User: The target is ribosome maturation factor RimM from Bacteroidota: MDKKDYYFLGKITKTSGFNGNLMFFFDVDDTTPYIDLEAVFVELGAKGFIPFVIEKISFRHNNTAIVKLADIETNEDAVSLIGCDLFLPLAFLPPLKGKKFYFHEIMGFSIIDKNQGDIGFVTDVLDNTSQPVFVINKDNDEILVPMTDEIILNVDRENKVIEIEAPEGLIDIYLNK

The starting antibody Fv, numbered sequentially along each chain, is: VH: QVQLVQSGAEVKKPGSSVKVSCKASGGRFRFAEYSWVRQAPGQGLEWMGSIIPILGTPNYAQKFQGRVTITADESTSTAYMELSSLRSEDTAVYYCARAKAIRFAHWGQGTLVTVSS VL: DIQMTQSPSSVSASVGDRVTITCRASQGIDDFLNWYQQKPGKAPKLLIYAASKLASGVPSRFSGSGSGTDFTLTISSLQPEDFATYYCQQAYIDYTFGQGTKVEIK

Computed backbone of the complex, before any changes:
Amino acid sequence: MDKKDYYFLGKITKTSGFNGNLMFFFDVDDTTPYIDLEAVFVELGAKGFIPFVIEKISFRHNNTAIVKLADIETNEDAVSLIGCDLFLPLAFLPPLKGKKFYFHEIMGFSIIDKNQGDIGFVTDVLDNTSQPVFVINKDNDEILVPMTDEIILNVDRENKVIEIEAPEGLIDIYLNK
Amino acid sequence: QVQLVQSGAEVKKPGSSVKVSCKASGGRFRFAEYSWVRQAPGQGLEWMGSIIPILGTPNYAQKFQGRVTITADESTSTAYMELSSLRSEDTAVYYCARAKAIRFAHWGQGTLVTVSS
Amino acid sequence: DIQMTQSPSSVSASVGDRVTITCRASQGIDDFLNWYQQKPGKAPKLLIYAASKLASGVPSRFSGSGSGTDFTLTISSLQPEDFATYYCQQAYIDYTFGQGTKVEIK
């Protein structure tokens, strides 16, 4: 499994006490999904992402947690992990339903417009503004469509299709029509 | 505390397949790496491949790519290794091992597979 | 593939002797090197991990050293129960074992 199948979770910042406990920082907007986290992947240099079983996790303020890793029994072993980055497989993300989705989930989905039909595949999402935008590629054309509730009609995860109704003329701008 | 118990010895004919099981107890099966290592009589240890059950995708040594299938069943906490197209040189003891991070801290008792005509 | 070469292939020594086993990697592997002991008819047992860290329950007469490509396992005072074959293992890219070193008591 390669690096693109994982998402960055946070970092091991220091030891907590002398019994092998560690302080994790979670670089996430919401720590609620991780309250009962059972395992985490630690990046160990060229070896890559190594799974560690979480024996106990106790969240504090500021997106930090005190964590006991099952296989870390000595303070020396715990100290060796300070500064390591933490990852989880993308498959660990809870599935979303309806018109809600993770941006990574929809990469490669086909976009079917109600009026224009198949306008290509999602290759990226531009989310550097208040309005996320699909980047859709068909042959040599790149089509940008706002991700709004009005435009998105349906998400068919089984067939990997997003149905949309783009505003009149929008798609034609990118197709030189 | 972690224990690995393997299936019993097998005698096989050339060209057939063998599937060895490794039942784990005393740990969290789905999040650990399980490796298969074989040892021919009088020979050294040879890593064959591994699996992390929650990820589902095995990693194979190149020598065994195409002949070995490693799987895991979370409902029974059991790892499996299947080796096909058996030859006499596949006669060996087959071990499963559970990694503690990247070191093989726990080993099964071994399964002798004898391939003879 | 990273090849692991052990030396010597066998050694005969007396109880109390210092025994040194070397392991060489075909490329740099940092300290991603483990040592195992195997007695006849038994599964291997972890002795040393991360080149120099002693596994739980392993006597202090065993020690490991090295980094990069050259590694050493030392038994400071050989005991009768140390008759075994010893294997190094790289864990840098996948896993590869050395061919083994058999320790025999005279």

Model: Every structure and outcome here comes from computation rather than measurement.

User: Heavy-chain Leu55 in CDR-H2 rests against target Met1, Phe41 and Pro89. Does p.Leu55Tyr favour or disfavour complex formation?

Model: Formation is predicted to be strongly disfavoured. No reliable bound arrangement emerges, so it is only a guess that tyrosine is too bulky here. The starting design remains the baseline.

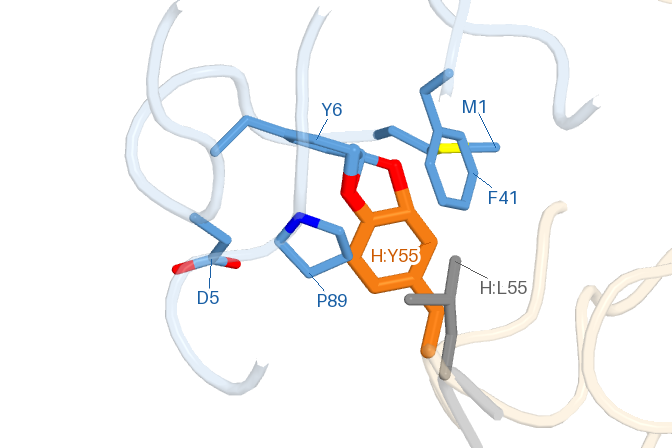
Heavy-chain p.Leu55Tyr, with the old side chain gray, the new one orange and target residues, including Met1, Phe41 and Pro89, blue. Each close-up shows one of several predicted models, with close polar atoms joined by dashes; the text counts only contacts that most of the models share.

User: Heavy-chain Phe31 in CDR-H1 touches target Glu38, Ala39 and Phe92, and heavy-chain Ile54 in CDR-H2 also meets Phe92. What does heavy-chain p.Phe31Tyr/p.Ile54Trp/p.Leu55Val mean for predicted binding?

Model: Improvement. Tyr31 hydrogen-bonds to target Glu38 and contacts Ala39 and Val53. Trp54 spreads across target Ala39, Val40, Phe41, Leu88 and Pro89, while Val55 keeps Phe41. Broader hydrophobic coverage and the new hydrogen bond probably help, though the contributions cannot be separated. All three replacements enter the baseline.

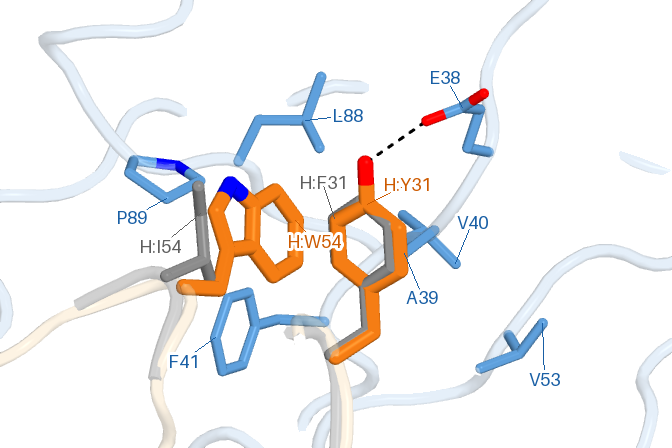
Heavy-chain p.Phe31Tyr/p.Ile54Trp with target Glu38, Ala39, Phe41, Val53 and Pro89.

User: Heavy-chain Arg28 in CDR-H1 forms a salt bridge with target Glu38 and touches Val53; light-chain Ser56 in CDR-L2 has no lasting contact. Does heavy-chain p.Arg28Phe/p.Val55Phe with light-chain p.Ser56Gln make the binder less sticky?

Model: Yes, less sticky, as modelled. Phe28 keeps target Val53 but loses the salt bridge, Phe55 shifts from target Phe41 to Asp5 and Tyr6, and Gln56 stays unengaged. A ring may again fit poorly at heavy-chain position 55, but this candidate does not isolate that. The baseline stands.

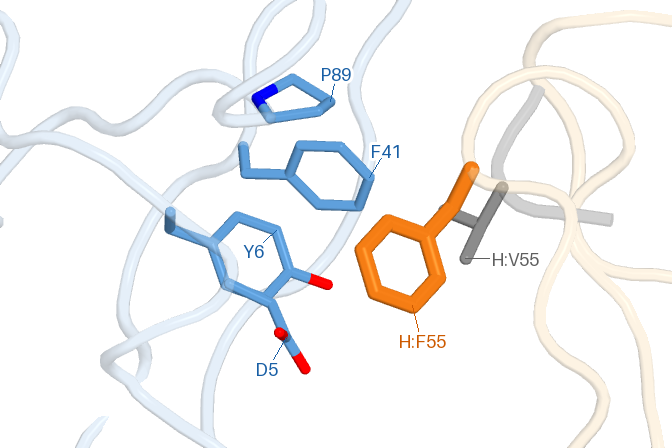
Heavy-chain p.Val55Phe with target Asp5, Tyr6, Phe41 and Pro89.

User: Light-chain framework Tyr49 lies against target Asp77 and hydrogen-bonds to it, while light-chain Tyr92 in CDR-L3 touches target Ala46. Summarise the consequence of p.Tyr49Trp/p.Tyr92Phe.

Model: Greatly reduced binding is predicted, with no dependable placement on the target. Losing the Tyr49 hydroxyl is a plausible cause, but either replacement could be responsible. Neither is kept.

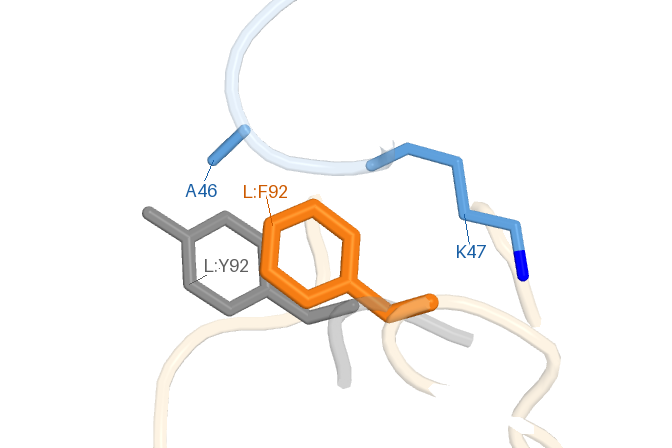
Light-chain p.Tyr92Phe with target Ala46 and Lys47.

User: Heavy-chain Lys100 in CDR-H3 contacts target Asp71 and forms a salt bridge with Glu73. Is the p.Lys100Tyr candidate a weaker or stronger partner?

Model: Weaker, the prediction suggests. Tyr100 touches target Phe52, Val53, Ala70 and Asp71, hydrogen-bonding to the Val53 and Ala70 backbones. However, the salt bridge disappears, and light-chain Phe32 loses target Lys47. Beside these acidic residues, a positive charge seems worth more than extra contacts, so Lys100 stays.

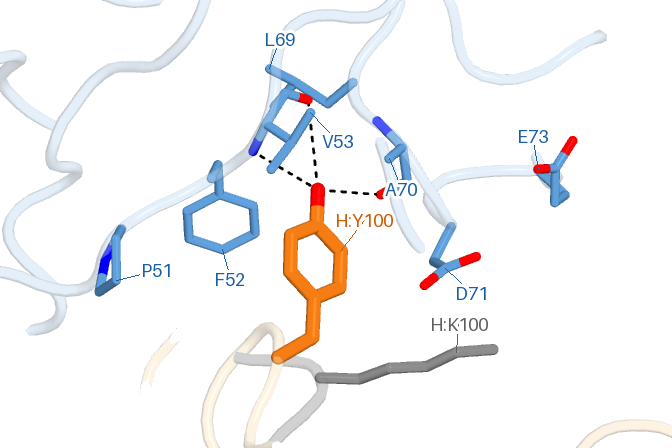
Heavy-chain p.Lys100Tyr with target Phe52, Val53, Ala70, Asp71 and Glu73.

User: Light-chain Ala55 in CDR-L2 makes no consistent contact, and light-chain Ala91 in CDR-L3 has a backbone hydrogen bond to target Lys47. Is complex formation favoured or disfavoured by p.Ala55Glu/p.Ala91Ser?

Model: Favoured, according to the prediction. Ser91 keeps the same backbone bond and Glu55 finds no stable partner, so the contacts do not explain the gain. Both replacements join the baseline.

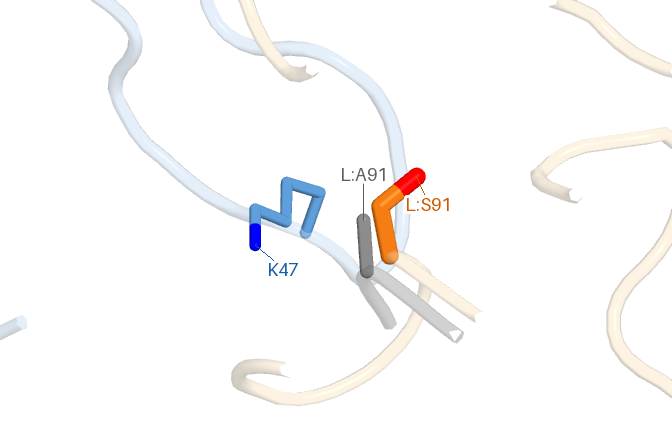
Light-chain p.Ala91Ser with target Lys47.

User: Light-chain Phe32 in CDR-L1 leans on target Lys47, and light-chain Tyr49 hydrogen-bonds to target Asp77. Briefly, what is the binding consequence of p.Phe32Tyr/p.Tyr49Asn?

Model: A steep predicted decline. Tyr32 only grazes target Leu44 and Gly45, Asn49 holds no contact, and light-chain Lys53 loses target Glu76. Asparagine may be too short to reach Asp77, although the added hydroxyl at position 32 could also disturb the fit. The baseline is unchanged.

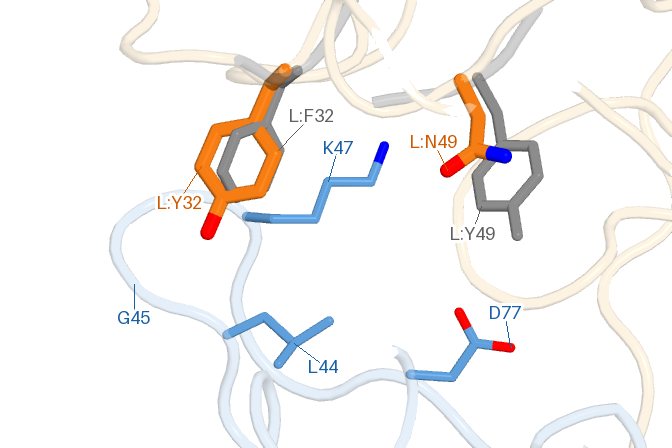
Light-chain p.Phe32Tyr/p.Tyr49Asn with target Leu44, Gly45, Lys47 and Asp77.

User: Heavy-chain Tyr31 hydrogen-bonds to target Glu38, and heavy-chain Trp54 covers the patch around target Phe41. Is the binder less sticky with p.Tyr31Phe/p.Trp54Leu?

Model: Yes, it is expected to be less sticky. Phe31 preserves the packing but cannot make the hydrogen bond, and Leu54 reaches only target Phe41 and Phe92. This suggests that the hydroxyl, the broad indole ring or both matter. Tyr31 and Trp54 remain.

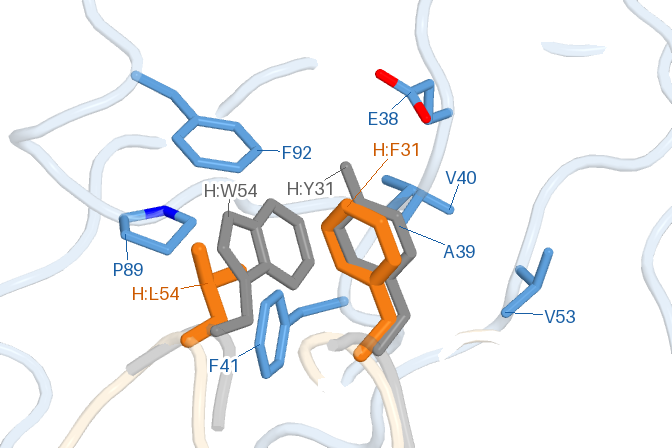
Heavy-chain p.Tyr31Phe/p.Trp54Leu with target Glu38, Ala39, Phe41, Val53 and Phe92.

User: Light-chain Lys53 in CDR-L2 touches target Glu76 and forms a salt bridge with Asp77. Summarise the effect of p.Lys53Arg.

Model: Enhanced predicted binding. Arg53 forms salt bridges with both Glu76 and Asp77 on the target helix, and light-chain Tyr49 gains packing against Asp77. Arginine's wide guanidinium group probably spans the neighbouring carboxylates better than lysine's amine. This candidate becomes the baseline.

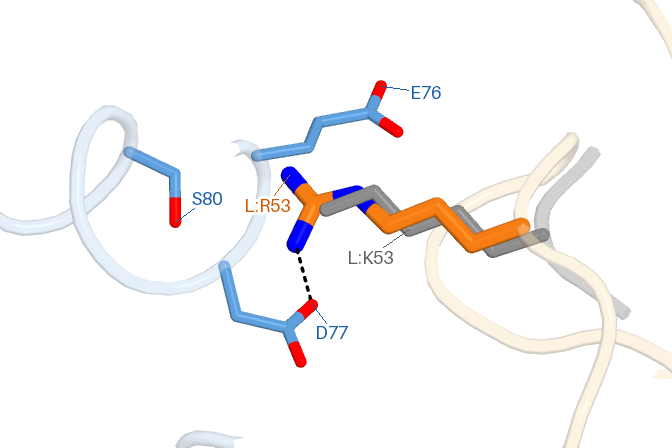
Light-chain p.Lys53Arg with target Glu76, Asp77 and Ser80.

User: Heavy-chain Tyr31 engages target Glu38, Ala39 and Val53, while light-chain Arg53 holds that acidic pair. Does heavy-chain p.Tyr31Ile with light-chain p.Arg53Tyr give a weaker or stronger partner?

Model: Much weaker, by prediction, and the modelled complex is too uncertain to read contacts from. Removing both a hydrogen-bonding ring and a positive charge may loosen two separate anchors. Neither replacement carries forward.

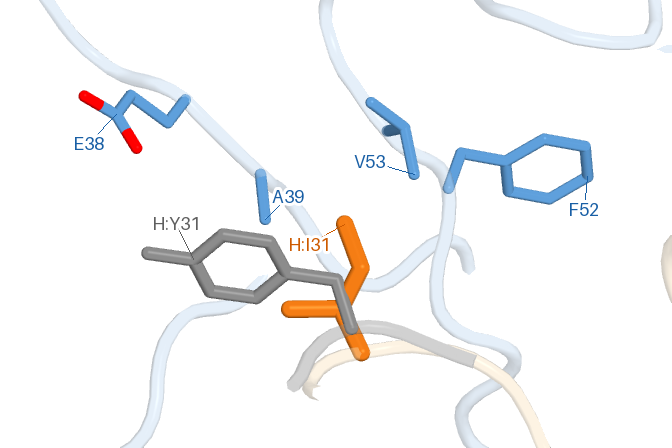
Heavy-chain p.Tyr31Ile with target Glu38, Ala39, Phe52 and Val53.

User: Heavy-chain Arg28 still pairs with target Glu38 and touches Val53. Does p.Arg28Lys favour or disfavour the complex?

Model: Neither; predicted formation is about the same. Lys28 retains target Val53 without the salt bridge, which suggests that this bridge contributes little. The baseline keeps Arg28.

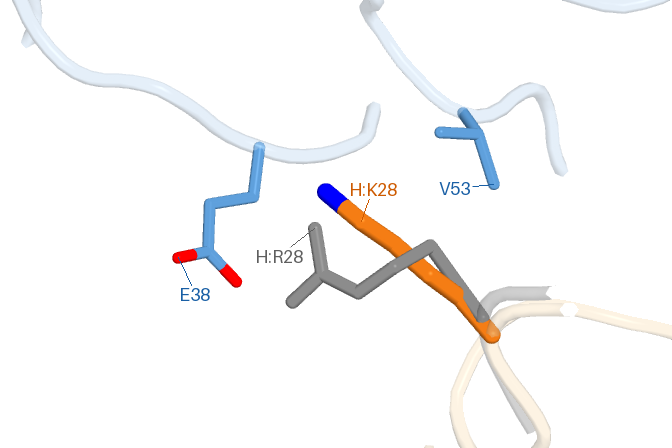
Heavy-chain p.Arg28Lys with target Glu38 and Val53.

User: Heavy-chain Ile52 in CDR-H2 sits against target Pro51, and heavy-chain Ala101 in CDR-H3 against target Phe52. Describe the consequence of p.Ile52Thr/p.Ala101Leu briefly.

Model: A large decline in computed binding, with no trustworthy bound structure. Threonine may weaken a hydrophobic contact, or leucine may crowd a space suited to alanine. The baseline holds.

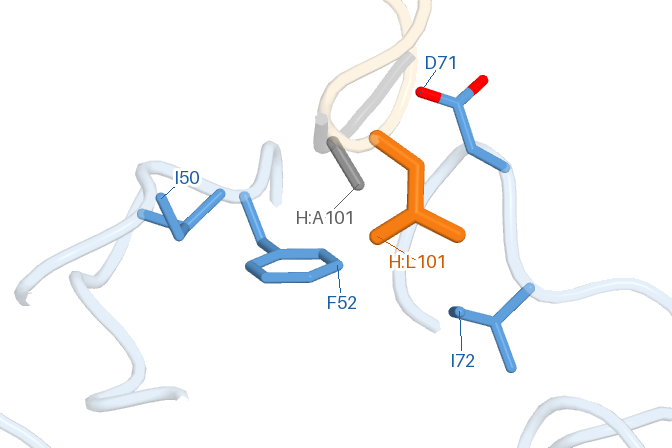
Heavy-chain p.Ala101Leu with target Ile50, Phe52, Asp71 and Ile72.

User: Heavy-chain Lys100 pairs with target Glu73, light-chain Phe32 now touches target Leu44 and Lys47, and light-chain Arg53 bridges target Glu76 and Asp77. Does heavy-chain p.Lys100His with light-chain p.Phe32Val/p.Arg53Asn reduce stickiness?

Model: Yes, predicted stickiness falls sharply, and the antibody finds no convincing position. Losing positive charge at both acidic sites, along with an aromatic contact, is a likely reason, though each replacement's share is unknown. None is retained.

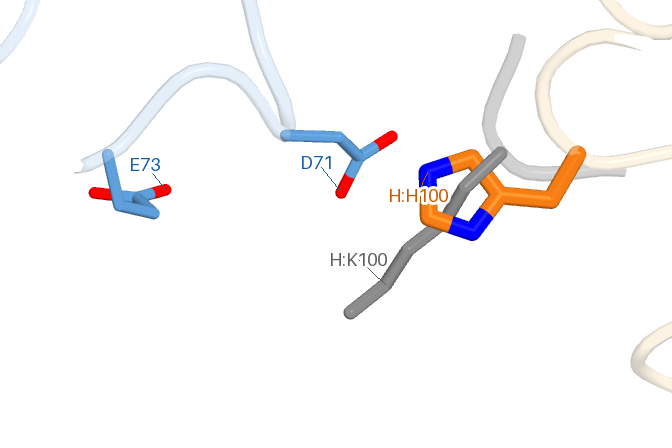
Heavy-chain p.Lys100His with target Asp71 and Glu73.

User: Summarise the effect of light-chain p.Arg53Glu alone, replacing the arginine that pairs with target Glu76 and Asp77.

Model: Severely reduced binding is predicted. Glu53 makes no persistent contact, and light-chain Tyr49 loses its packing against target Asp77. The acidic helix probably repels the new negative charge. Arg53 stays.

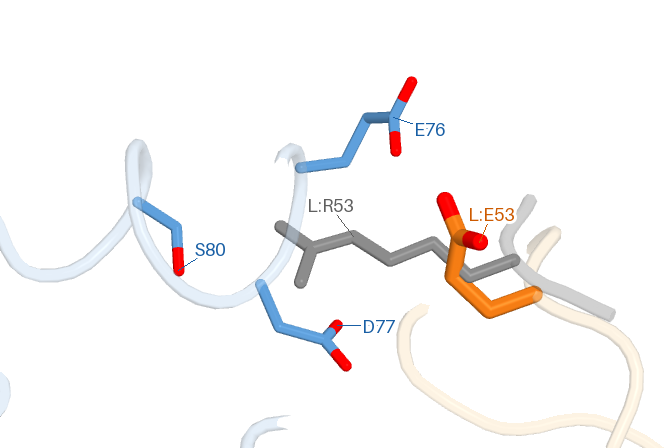
Light-chain p.Arg53Glu with target Glu76, Asp77 and Ser80.

User: Which design is best overall, and what does this target want?

Model: The best combines heavy-chain p.Phe31Tyr/p.Ile54Trp/p.Leu55Val with light-chain p.Lys53Arg/p.Ala55Glu/p.Ala91Ser. Its interface is confidently modelled, and its predicted binding is far better than the starting design's: VH: QVQLVQSGAEVKKPGSSVKVSCKASGGRFRYAEYSWVRQAPGQGLEWMGSIIPWVGTPNYAQKFQGRVTITADESTSTAYMELSSLRSEDTAVYYCARAKAIRFAHWGQGTLVTVSS VL: DIQMTQSPSSVSASVGDRVTITCRASQGIDDFLNWYQQKPGKAPKLLIYAASRLESGVPSRFSGSGSGTDFTLTISSLQPEDFATYYCQQSYIDYTFGQGTKVEIK

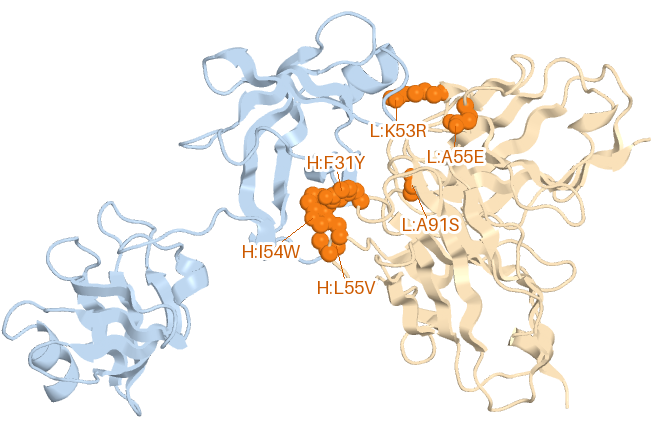
The whole final complex, with the target pale blue, the binder pale orange and side chains that differ from the start as orange spheres.

The predictions favour positive charges facing the target's acidic stretch: light-chain Arg53 at Glu76 and Asp77, and heavy-chain Lys100 at Glu73. Single replacements support both. Combined replacements point to a hydrogen-bonding aromatic, heavy-chain Tyr31, at target Glu38, and a broad ring, heavy-chain Trp54, over the patch around target Phe41, with a compact aliphatic neighbour at position 55.

More tentatively, they favour keeping light-chain Phe32 and Tyr49 and the nonpolar heavy-chain Ile52 and Ala101. Heavy-chain position 28 accepts arginine or lysine. The predictions argue against aromatic rings at heavy-chain position 55, a negative charge at light-chain position 53, and trading the heavy-chain Lys100 salt bridge for extra packing.